Researcher: The target is the CdiI immunity protein domain-containing protein from Tatumella.

Target sequence: MKTFFPLIKNLMGAYLNQDYDYICETDSIEGAMDYYISDCPAGVLAELIDEFELFLSNYPDNPDKAFEEIFHPGIIITDIRAFFGVFTHKIIGAGKR

Starting nanobody, numbered sequentially along the chain: EVQLVESGGGLVQPGRSLTLSCAASGFTVRDSGMGWYRQAPGKQRELVAAIEGVVLMLADSVKGRFTISRDNAKNSIYLQMNSLRPEDTALYYCARYPSRYDGDPEKYWGQGTQVTVSS

Co-folded model of the target and the binder:
Amino acid sequence: MKTFFPLIKNLMGAYLNQDYDYICETDSIEGAMDYYISDCPAGVLAELIDEFELFLSNYPDNPDKAFEEIFHPGIIITDIRAFFGVFTHKIIGAGKR
Amino acid sequence: EVQLVESGGGLVQPGRSLTLSCAASGFTVRDSGMGWYRQAPGKQRELVAAIEGVVLMLADSVKGRFTISRDNAKNSIYLQMNSLRPEDTALYYCARYPSRYDGDPEKYWGQGTQVTVSS
Repeated sequence: MKTFFPLIKNLMGAYLNQDYDYICETDSIEGAMDYYISDCPAGVLAELIDEFELFLSNYPDNPDKAFEEIFHPGIIITDIRAFFGVFTHKIIGAGKR
Repeated sequence: EVQLVESGGGLVQPGRSLTLSCAASGFTVRDSGMGWYRQAPGKQRELVAAIEGVVLMLADSVKGRFTISRDNAKNSIYLQMNSLRPEDTALYYCARYPSRYDGDPEKYWGQGTQVTVSS
């Protein structure tokens, strides 16, 4: 079942987990986002933004709890709408839309 | 100038609690990625907890026992350490991460505060 959000799953499982500093060669989440963006083609990044929007539309009332229950991330995100917004802004700023 | 000043370390018995504080100056904690690291004798420095925007991270070895928090009014971060174990004995450091958004490529470290957990 349920690969509705395969790109979010890959992002959280392969990049933004508890070892992000080692995997992404950075100390910061900002740096880890930059690493992911540099590692992915523009078409994948556009689909990721679409997955962010789809996720929020599917869980309008409690997206933070839904995100935790669906993806079991290795990091804690206290406001998933804000997190998606920051990520989308960085993608647009990199010109990879 | 950026400064990070840790406090709150000490000698405690196993099972007790400590709160470490990191007071920052020269930048705004609210807008910065920051973390707590520790280094035990003969071991590499390891990340214990981090806070950046809406993201928190806790190492597996401290999940359920330690909590990281931020107080923007005091420009400080904290590490609440509960159920302390001898294995938590280390020199604890506060760090501020580089950020491209504010144009500062440097990572900054405090001097460290010693935590010793012993019977």

Modeller: All structures and binding changes here are computed predictions, not experimental observations.

Researcher: How does the binder edit V54N, in CDR2, fare against the starting design?

Modeller: It is predicted to fare worse, so the start remains our baseline, the best design so far. A small hydrophobic side chain becomes a polar amide, but neither design has a reliable placement on the target, so contacts cannot explain the drop.

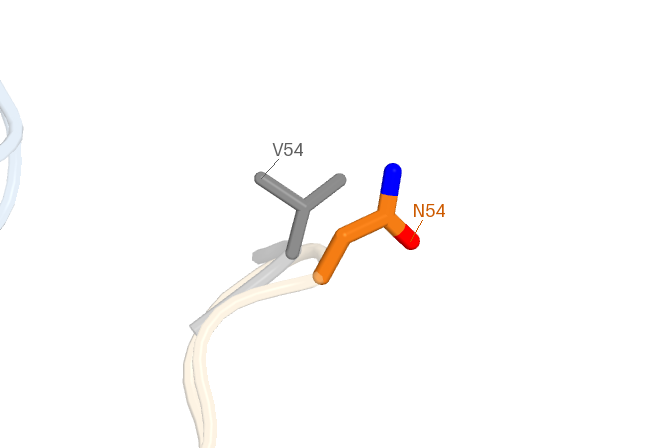
V54N, with the old binder laid onto the new pose, the old side chain gray and the new one orange; target residues, blue in close-ups, are too distant to draw. Throughout, dashed lines are the polar contacts of just the one model drawn; the text follows the consensus of the predictions, so the two can differ.

Researcher: How would you characterise the impact of L56Y+Y97N+R100G on the bound state?

Modeller: The modelled bound state is destabilised. CDR2 gains an aromatic ring, while CDR3 loses one and trades a positive charge for flexible glycine. The pose remains uncertain, and no single edit can be blamed.

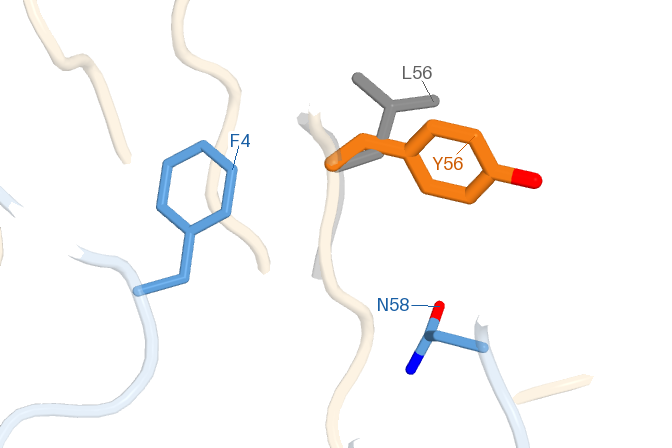
L56Y, with the old binder laid onto the new pose, beside target Phe4 and Asn58.

Researcher: Should V55F be avoided?

Modeller: Yes, predicted binding drops. This CDR2 position stays hydrophobic but becomes much bulkier. Size may be the problem, though without a dependable pose that is only a guess.

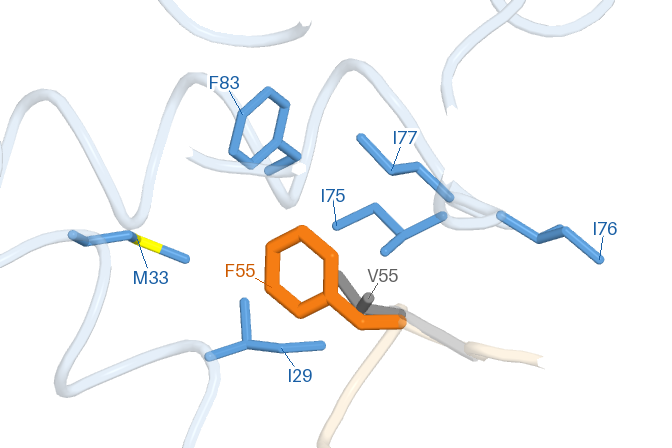
V55F with target Ile29, Met33, Ile75, Ile76, Ile77 and Phe83.

Researcher: Is E52T predicted to improve on the baseline?

Modeller: No, it is a step backward. Threonine shortens this CDR2 side chain and removes its negative charge. Neither design settles on a clear site, so the cause is unresolved.

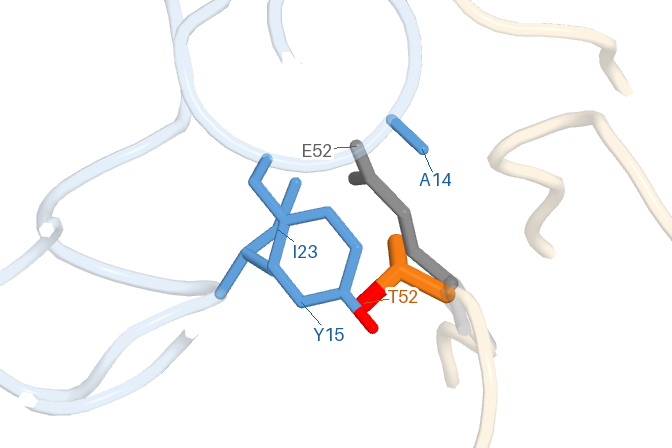
E52T, with the old binder laid onto the new pose, beside target Ala14, Tyr15 and Ile23.

Researcher: Does binding rise after S99Y?

Modeller: No, it is predicted to fall. A small hydroxyl side chain in CDR3 becomes a large aromatic one, and there is again no trustworthy interface to interpret.

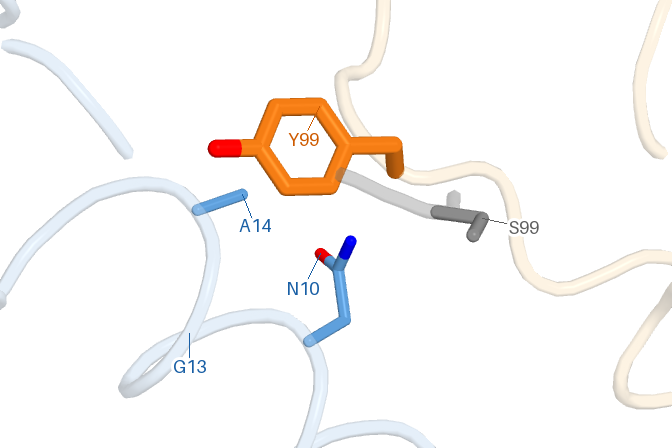
S99Y, with the old binder laid onto the new pose, beside target Asn10, Gly13 and Ala14.

Researcher: How does Y101R+D104V+K107H fare against the baseline?

Modeller: It is predicted to fare far better and becomes the baseline. With these CDR3 edits, the binder takes a well-defined pose. Its Arg101 backbone hydrogen-bonds to target Glu30, in a helix, and its His107 hydrogen-bonds to target Asp27, in a loop. Binder Val104 makes no lasting contact. Adding arginine and removing aspartate may suit this acidic patch, but a lysine is lost too, and this variant cannot separate the contributions.

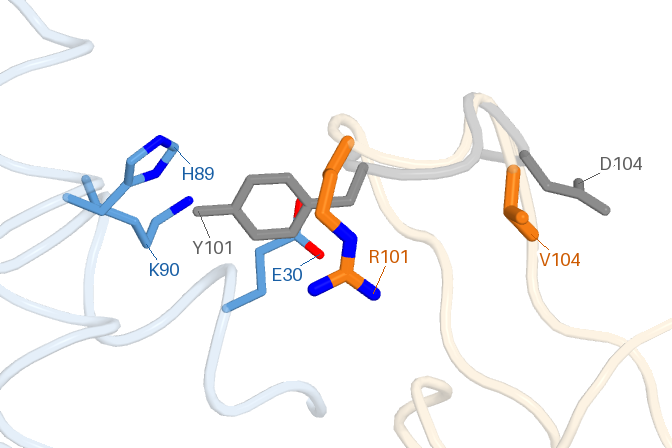
Y101R+D104V with target Glu30, His89 and Lys90.

Researcher: What does L56D+Y97V+R101K do to the bound state?

Modeller: It is greatly destabilised in the prediction, and the defined pose is lost. In the baseline, binder Leu56 rests against target Ile76 and Thr78 and pairs backbone to backbone with that isoleucine. Binder Tyr97 lies against target Asp27 and Ser28. Aspartate plausibly suits the isoleucine poorly, and valine offers less surface than tyrosine. Lysine keeps the charge at binder position 101, but its own effect is unknown.

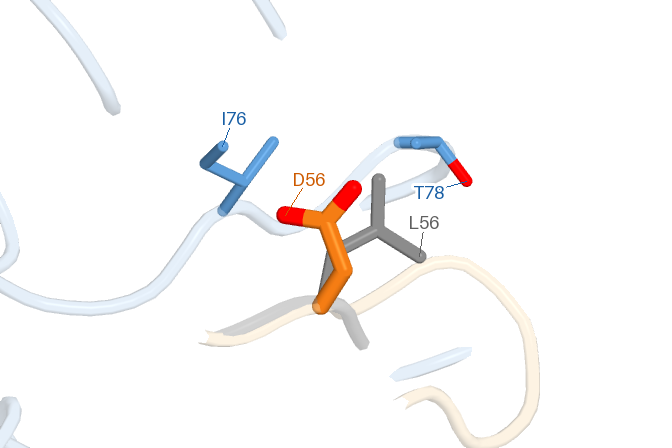
L56D, laid onto the earlier design's pose, with target Ile76 and Thr78.

Researcher: Should L56Y+Y97D+R100Q be avoided?

Modeller: Yes, predicted binding drops sharply, with no reliable placement left. Tyrosine may crowd the space by target Ile76, and aspartate would bring a like charge toward target Asp27. Binder Arg100, whose backbone bonds to target Glu30, also gives way to a neutral residue. Any of these could contribute.

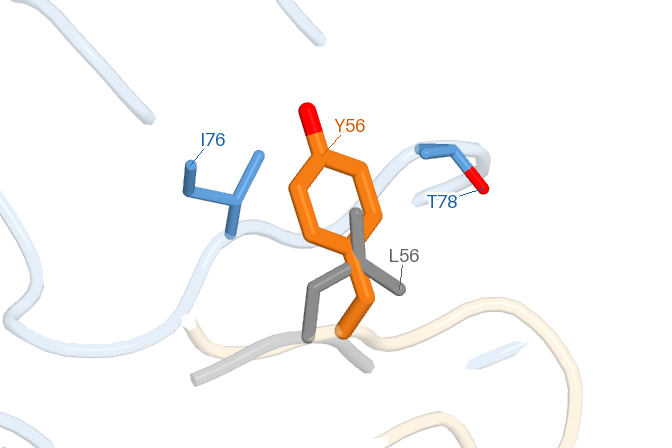
L56Y with target Ile76 and Thr78.

Researcher: Is S99V predicted to be an improvement?

Modeller: No, it is a large step backward. Binder Ser99 hydrogen-bonds to target Glu30, whereas valine has no hydroxyl to offer, and the pose becomes uncertain. Since tyrosine also does worse in the starting design, a small hydrogen-bond donor seems to suit this position.

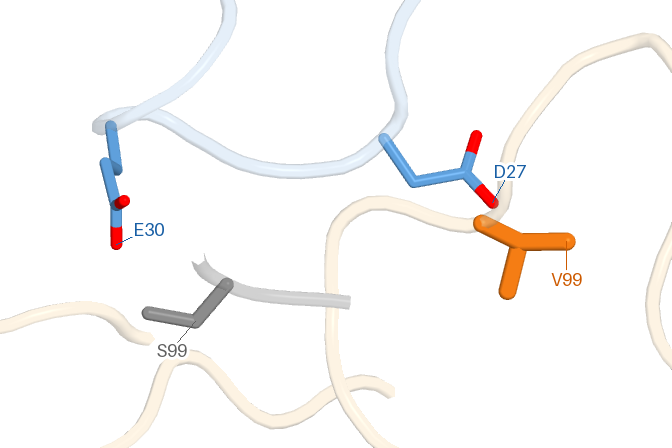
S99V, laid onto the earlier design's pose, with target Asp27 and Glu30.

Researcher: Does binding rise after M57V+Y97L+R101E?

Modeller: No, computed binding falls. In CDR2, Met57 touches target Gln18, Tyr20 and Ile75, while valine touches target Tyr20, Ile29 and Ile75. Binder Leu97 only grazes target Asp27. Binder Glu101 keeps the backbone bond to target Glu30 but puts a negative charge beside it. Binder Tyr37 and His107 also lose their hydrogen bonds to target Asp27. A poorer fit to the acidic patch is a plausible cause, though the edits are not separated here.

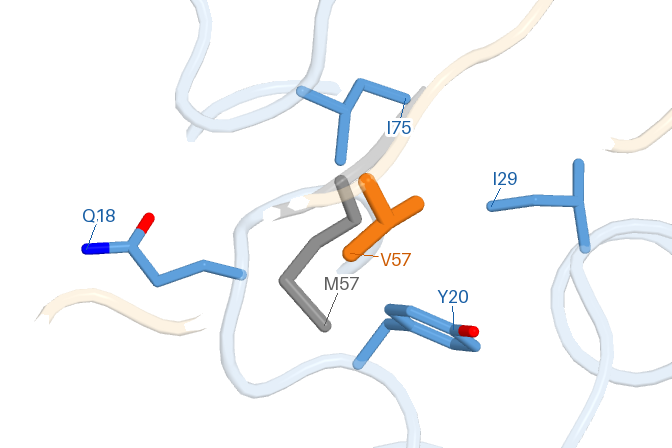
M57V with target Gln18, Tyr20, Ile29 and Ile75.

Researcher: How does E52T fare on the present baseline?

Modeller: It is predicted to fare far worse, and the binder no longer settles in place. Binder Glu52 lies against target Ser28 and Ile29 and hydrogen-bonds to the backbone of target Ile29 and Glu30. Threonine is probably too short to reproduce this. Those bonds apparently outweigh the cost of holding a negative charge near target Glu30.

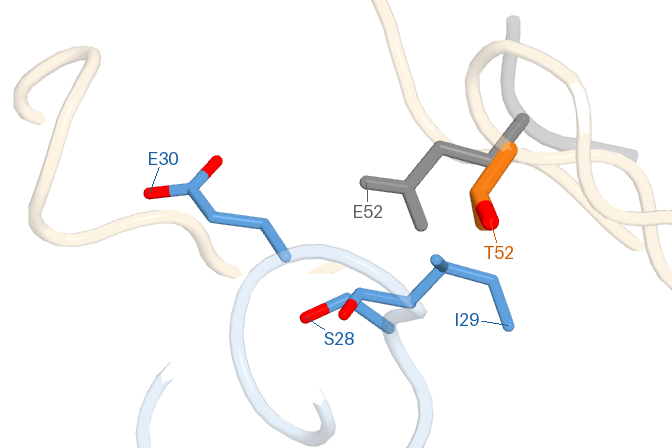
E52T, laid onto the earlier design's pose, with target Ser28, Ile29 and Glu30.

Researcher: How does Y97L alone affect the bound state?

Modeller: The modelled bound state is strongly destabilised. Leucine still touches target Asp27 and Ser28, as tyrosine does, so the contacts do not explain the loss. A flat ring with a polar tip may fit this polar loop better than a branched aliphatic chain.

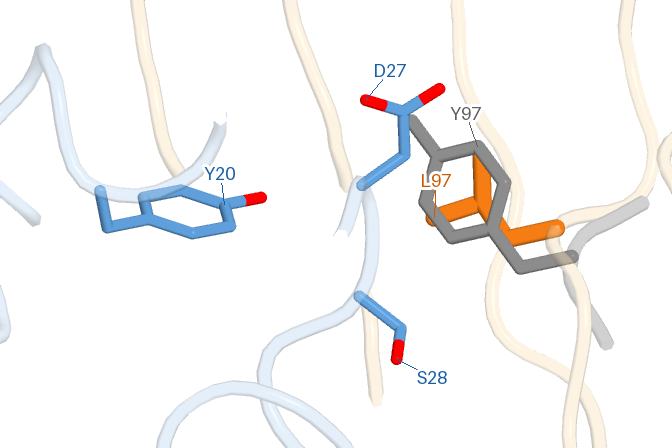
Y97L with target Tyr20, Asp27 and Ser28.

Researcher: Should R100T be avoided?

Modeller: Yes, expected binding drops steeply. Threonine keeps the backbone hydrogen bond to target Glu30 and even adds one from its side chain, so hydrogen bonding does not account for it. Arginine's positive charge may help near this acidic surface even without a direct salt bridge.

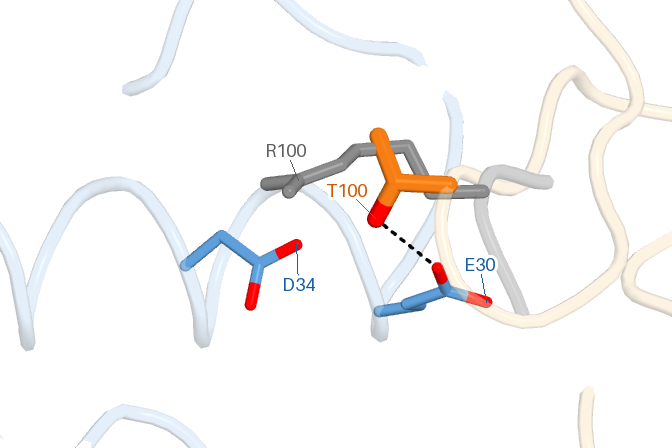
R100T with target Glu30 and Asp34.

Researcher: Is M57V alone predicted to improve on the baseline?

Modeller: Yes, it is an improvement and is carried forward. Valine keeps the contacts with target Tyr20 and Ile75 and gives up target Gln18, which now rests against the binder's framework residue Asp60. A compact, less flexible side chain may fit the hydrophobic patch while leaving room for that contact. The same edit appears in the losing M57V+Y97L+R101E variant, which shows how a combination can hide a useful change.

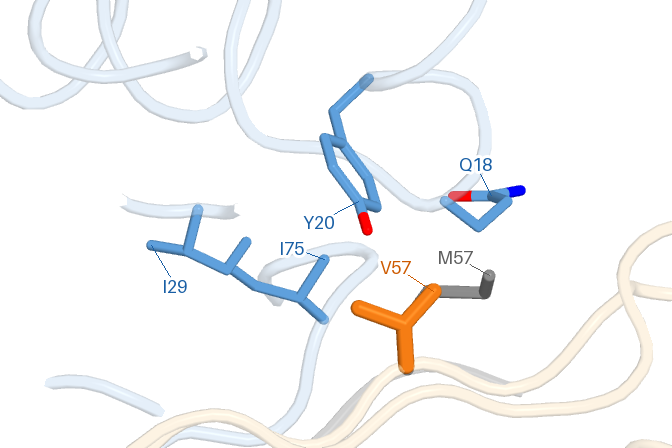
M57V with target Gln18, Tyr20, Ile29 and Ile75.

Researcher: Does binding rise after R101Y?

Modeller: No, it is predicted to fall a long way. Restoring the starting tyrosine replaces the backbone hydrogen bond to target Glu30 with simple packing and removes a positive charge. Binder His107 gains packing against target Asp27, evidently without compensating. This isolates binder Arg101 as important and suggests it contributes to the gain from Y101R+D104V+K107H.

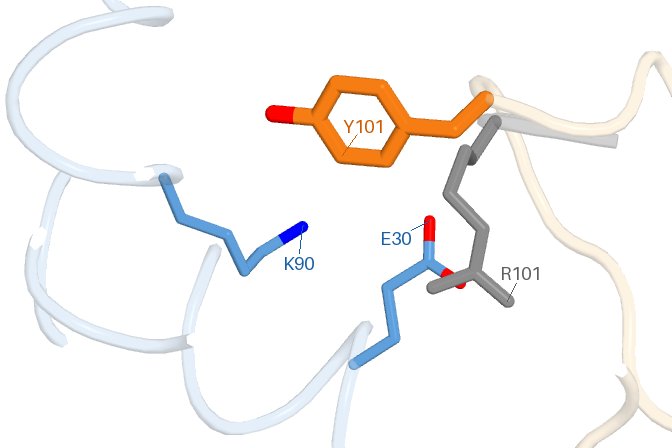
R101Y with target Glu30 and Lys90.

Researcher: How does V54A+V55P+R100D fare against the baseline?

Modeller: It fares far worse in the prediction, with no clear pose. Binder Val54 hydrogen-bonds through its backbone to target Thr78 and touches target Asp79 and Phe83. Binder Val55 nestles among target Ile29, Ile75 and Phe83. Alanine offers less packing, proline may distort the neighbouring backbone pairing, and aspartate may repel target Glu30. Their shares cannot be told apart.

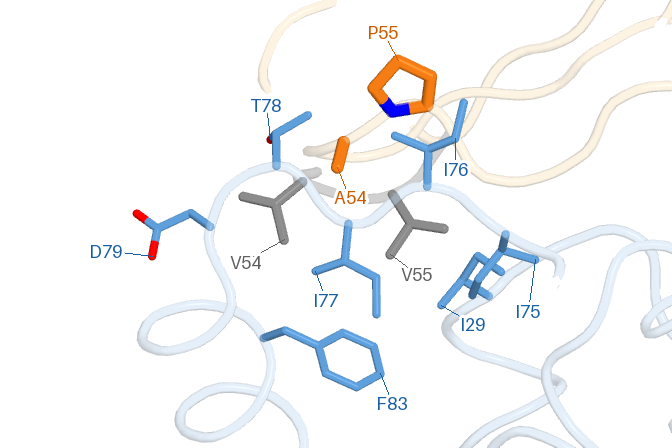
V54A+V55P, laid onto the earlier design's pose, with target residues including Ile29, Ile75, Thr78, Asp79 and Phe83.

Researcher: What is the impact of V54L on the bound state?

Modeller: It is predicted to be greatly destabilised, and the placement becomes unreliable. Leucine is also hydrophobic, but it is longer and branches farther from the backbone. Valine's shape may both fit beside target Phe83 and favour an extended backbone for pairing with target Thr78.

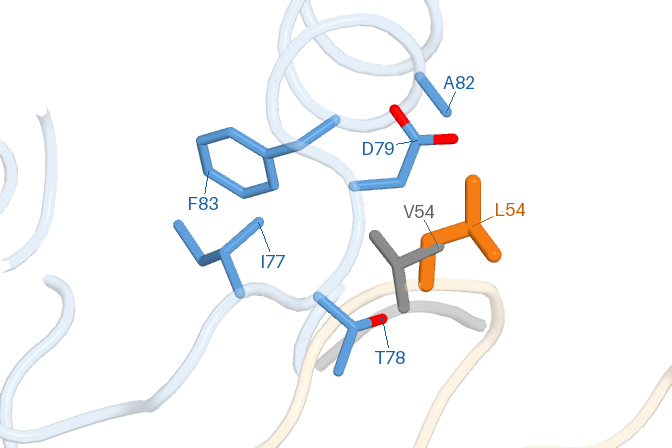
V54L, laid onto the earlier design's pose, with target Ile77, Thr78, Asp79, Ala82 and Phe83.

Researcher: Should D102L be avoided?

Modeller: No, it boosts predicted binding and joins the baseline. Neither residue at this CDR3 position holds a persistent target contact, but the neighbouring binder Arg101 gains a salt bridge with target Glu30. Removing the adjacent negative charge may free the arginine to engage the target, so the benefit looks indirect.

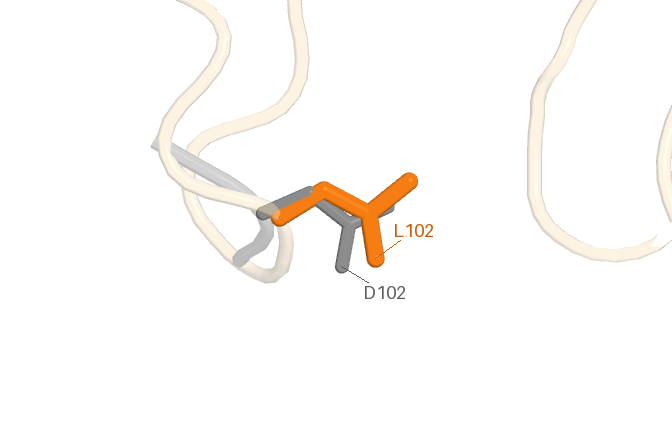
D102L, with no target residue near enough to draw.

Researcher: Is V55I+S99R+H107K predicted to be an improvement?

Modeller: No, it is a large step backward, and the defined pose disappears. Isoleucine adds bulk where binder Val55 meets target Ile29, Ile75 and Phe83. Long, positive side chains replace binder Ser99 and His107, which hydrogen-bond to target Glu30 and Asp27 respectively. No edit is isolated, but extra positive charge evidently does not guarantee a better fit to an acidic patch.

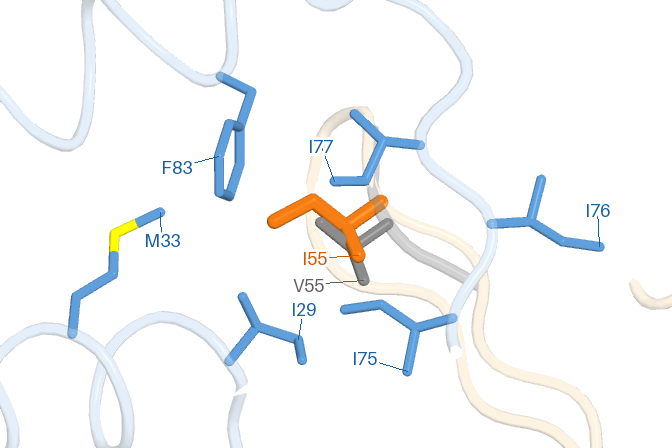
V55I with target Ile29, Met33, Ile75, Ile76, Ile77 and Phe83.

Researcher: Which design is best overall?

Modeller: The one carrying M57V+Y101R+D102L+D104V+K107H. It is predicted to bind far better than the start, with a confidently modelled interface.

Its sequence is: EVQLVESGGGLVQPGRSLTLSCAASGFTVRDSGMGWYRQAPGKQRELVAAIEGVVLVLADSVKGRFTISRDNAKNSIYLQMNSLRPEDTALYYCARYPSRRLGVPEHYWGQGTQVTVSS

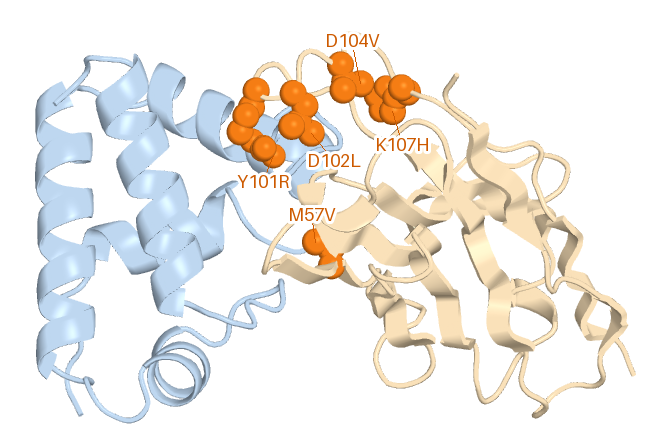
The final complex, with the target pale blue, the binder pale orange and the side chains that differ from the start as orange spheres.

Researcher: What does this target want from a binder?

Modeller: The predictions favour a CDR2 that combines backbone pairing with compact hydrophobic side chains. Binder Val54 and Leu56 pair with the backbone of target Thr78 and Ile76, while binder Val55 and Val57 together cover target Tyr20, Ile29, Ile75 and Phe83. Binder Glu52 supplies a carboxylate that reaches the backbone of target Ile29 and Glu30.

At the acidic patch, they favour well-placed hydrogen-bond donors and positive charge. Target Glu30 is met by the binder's small Ser99, the backbones of its Arg100 and Arg101, and a salt bridge from the latter, with uncharged leucine preferred to aspartate at binder position 102. Target Asp27 takes hydrogen bonds from binder Tyr37 and His107, with the aromatic binder Tyr97 alongside. From the framework, Asp60 bonds to target Gln18 and Lys63 to the backbone of target Gly74.

In the binder, the predictions argue against shortening Glu52, enlarging Val54 or Val55, making position 54 polar, putting a hydrophobic or bulky residue at 99, and giving up Tyr97, Arg100 or Arg101. Replacements of Leu56 and His107 lose only in combinations, so the case for those exact side chains is less certain.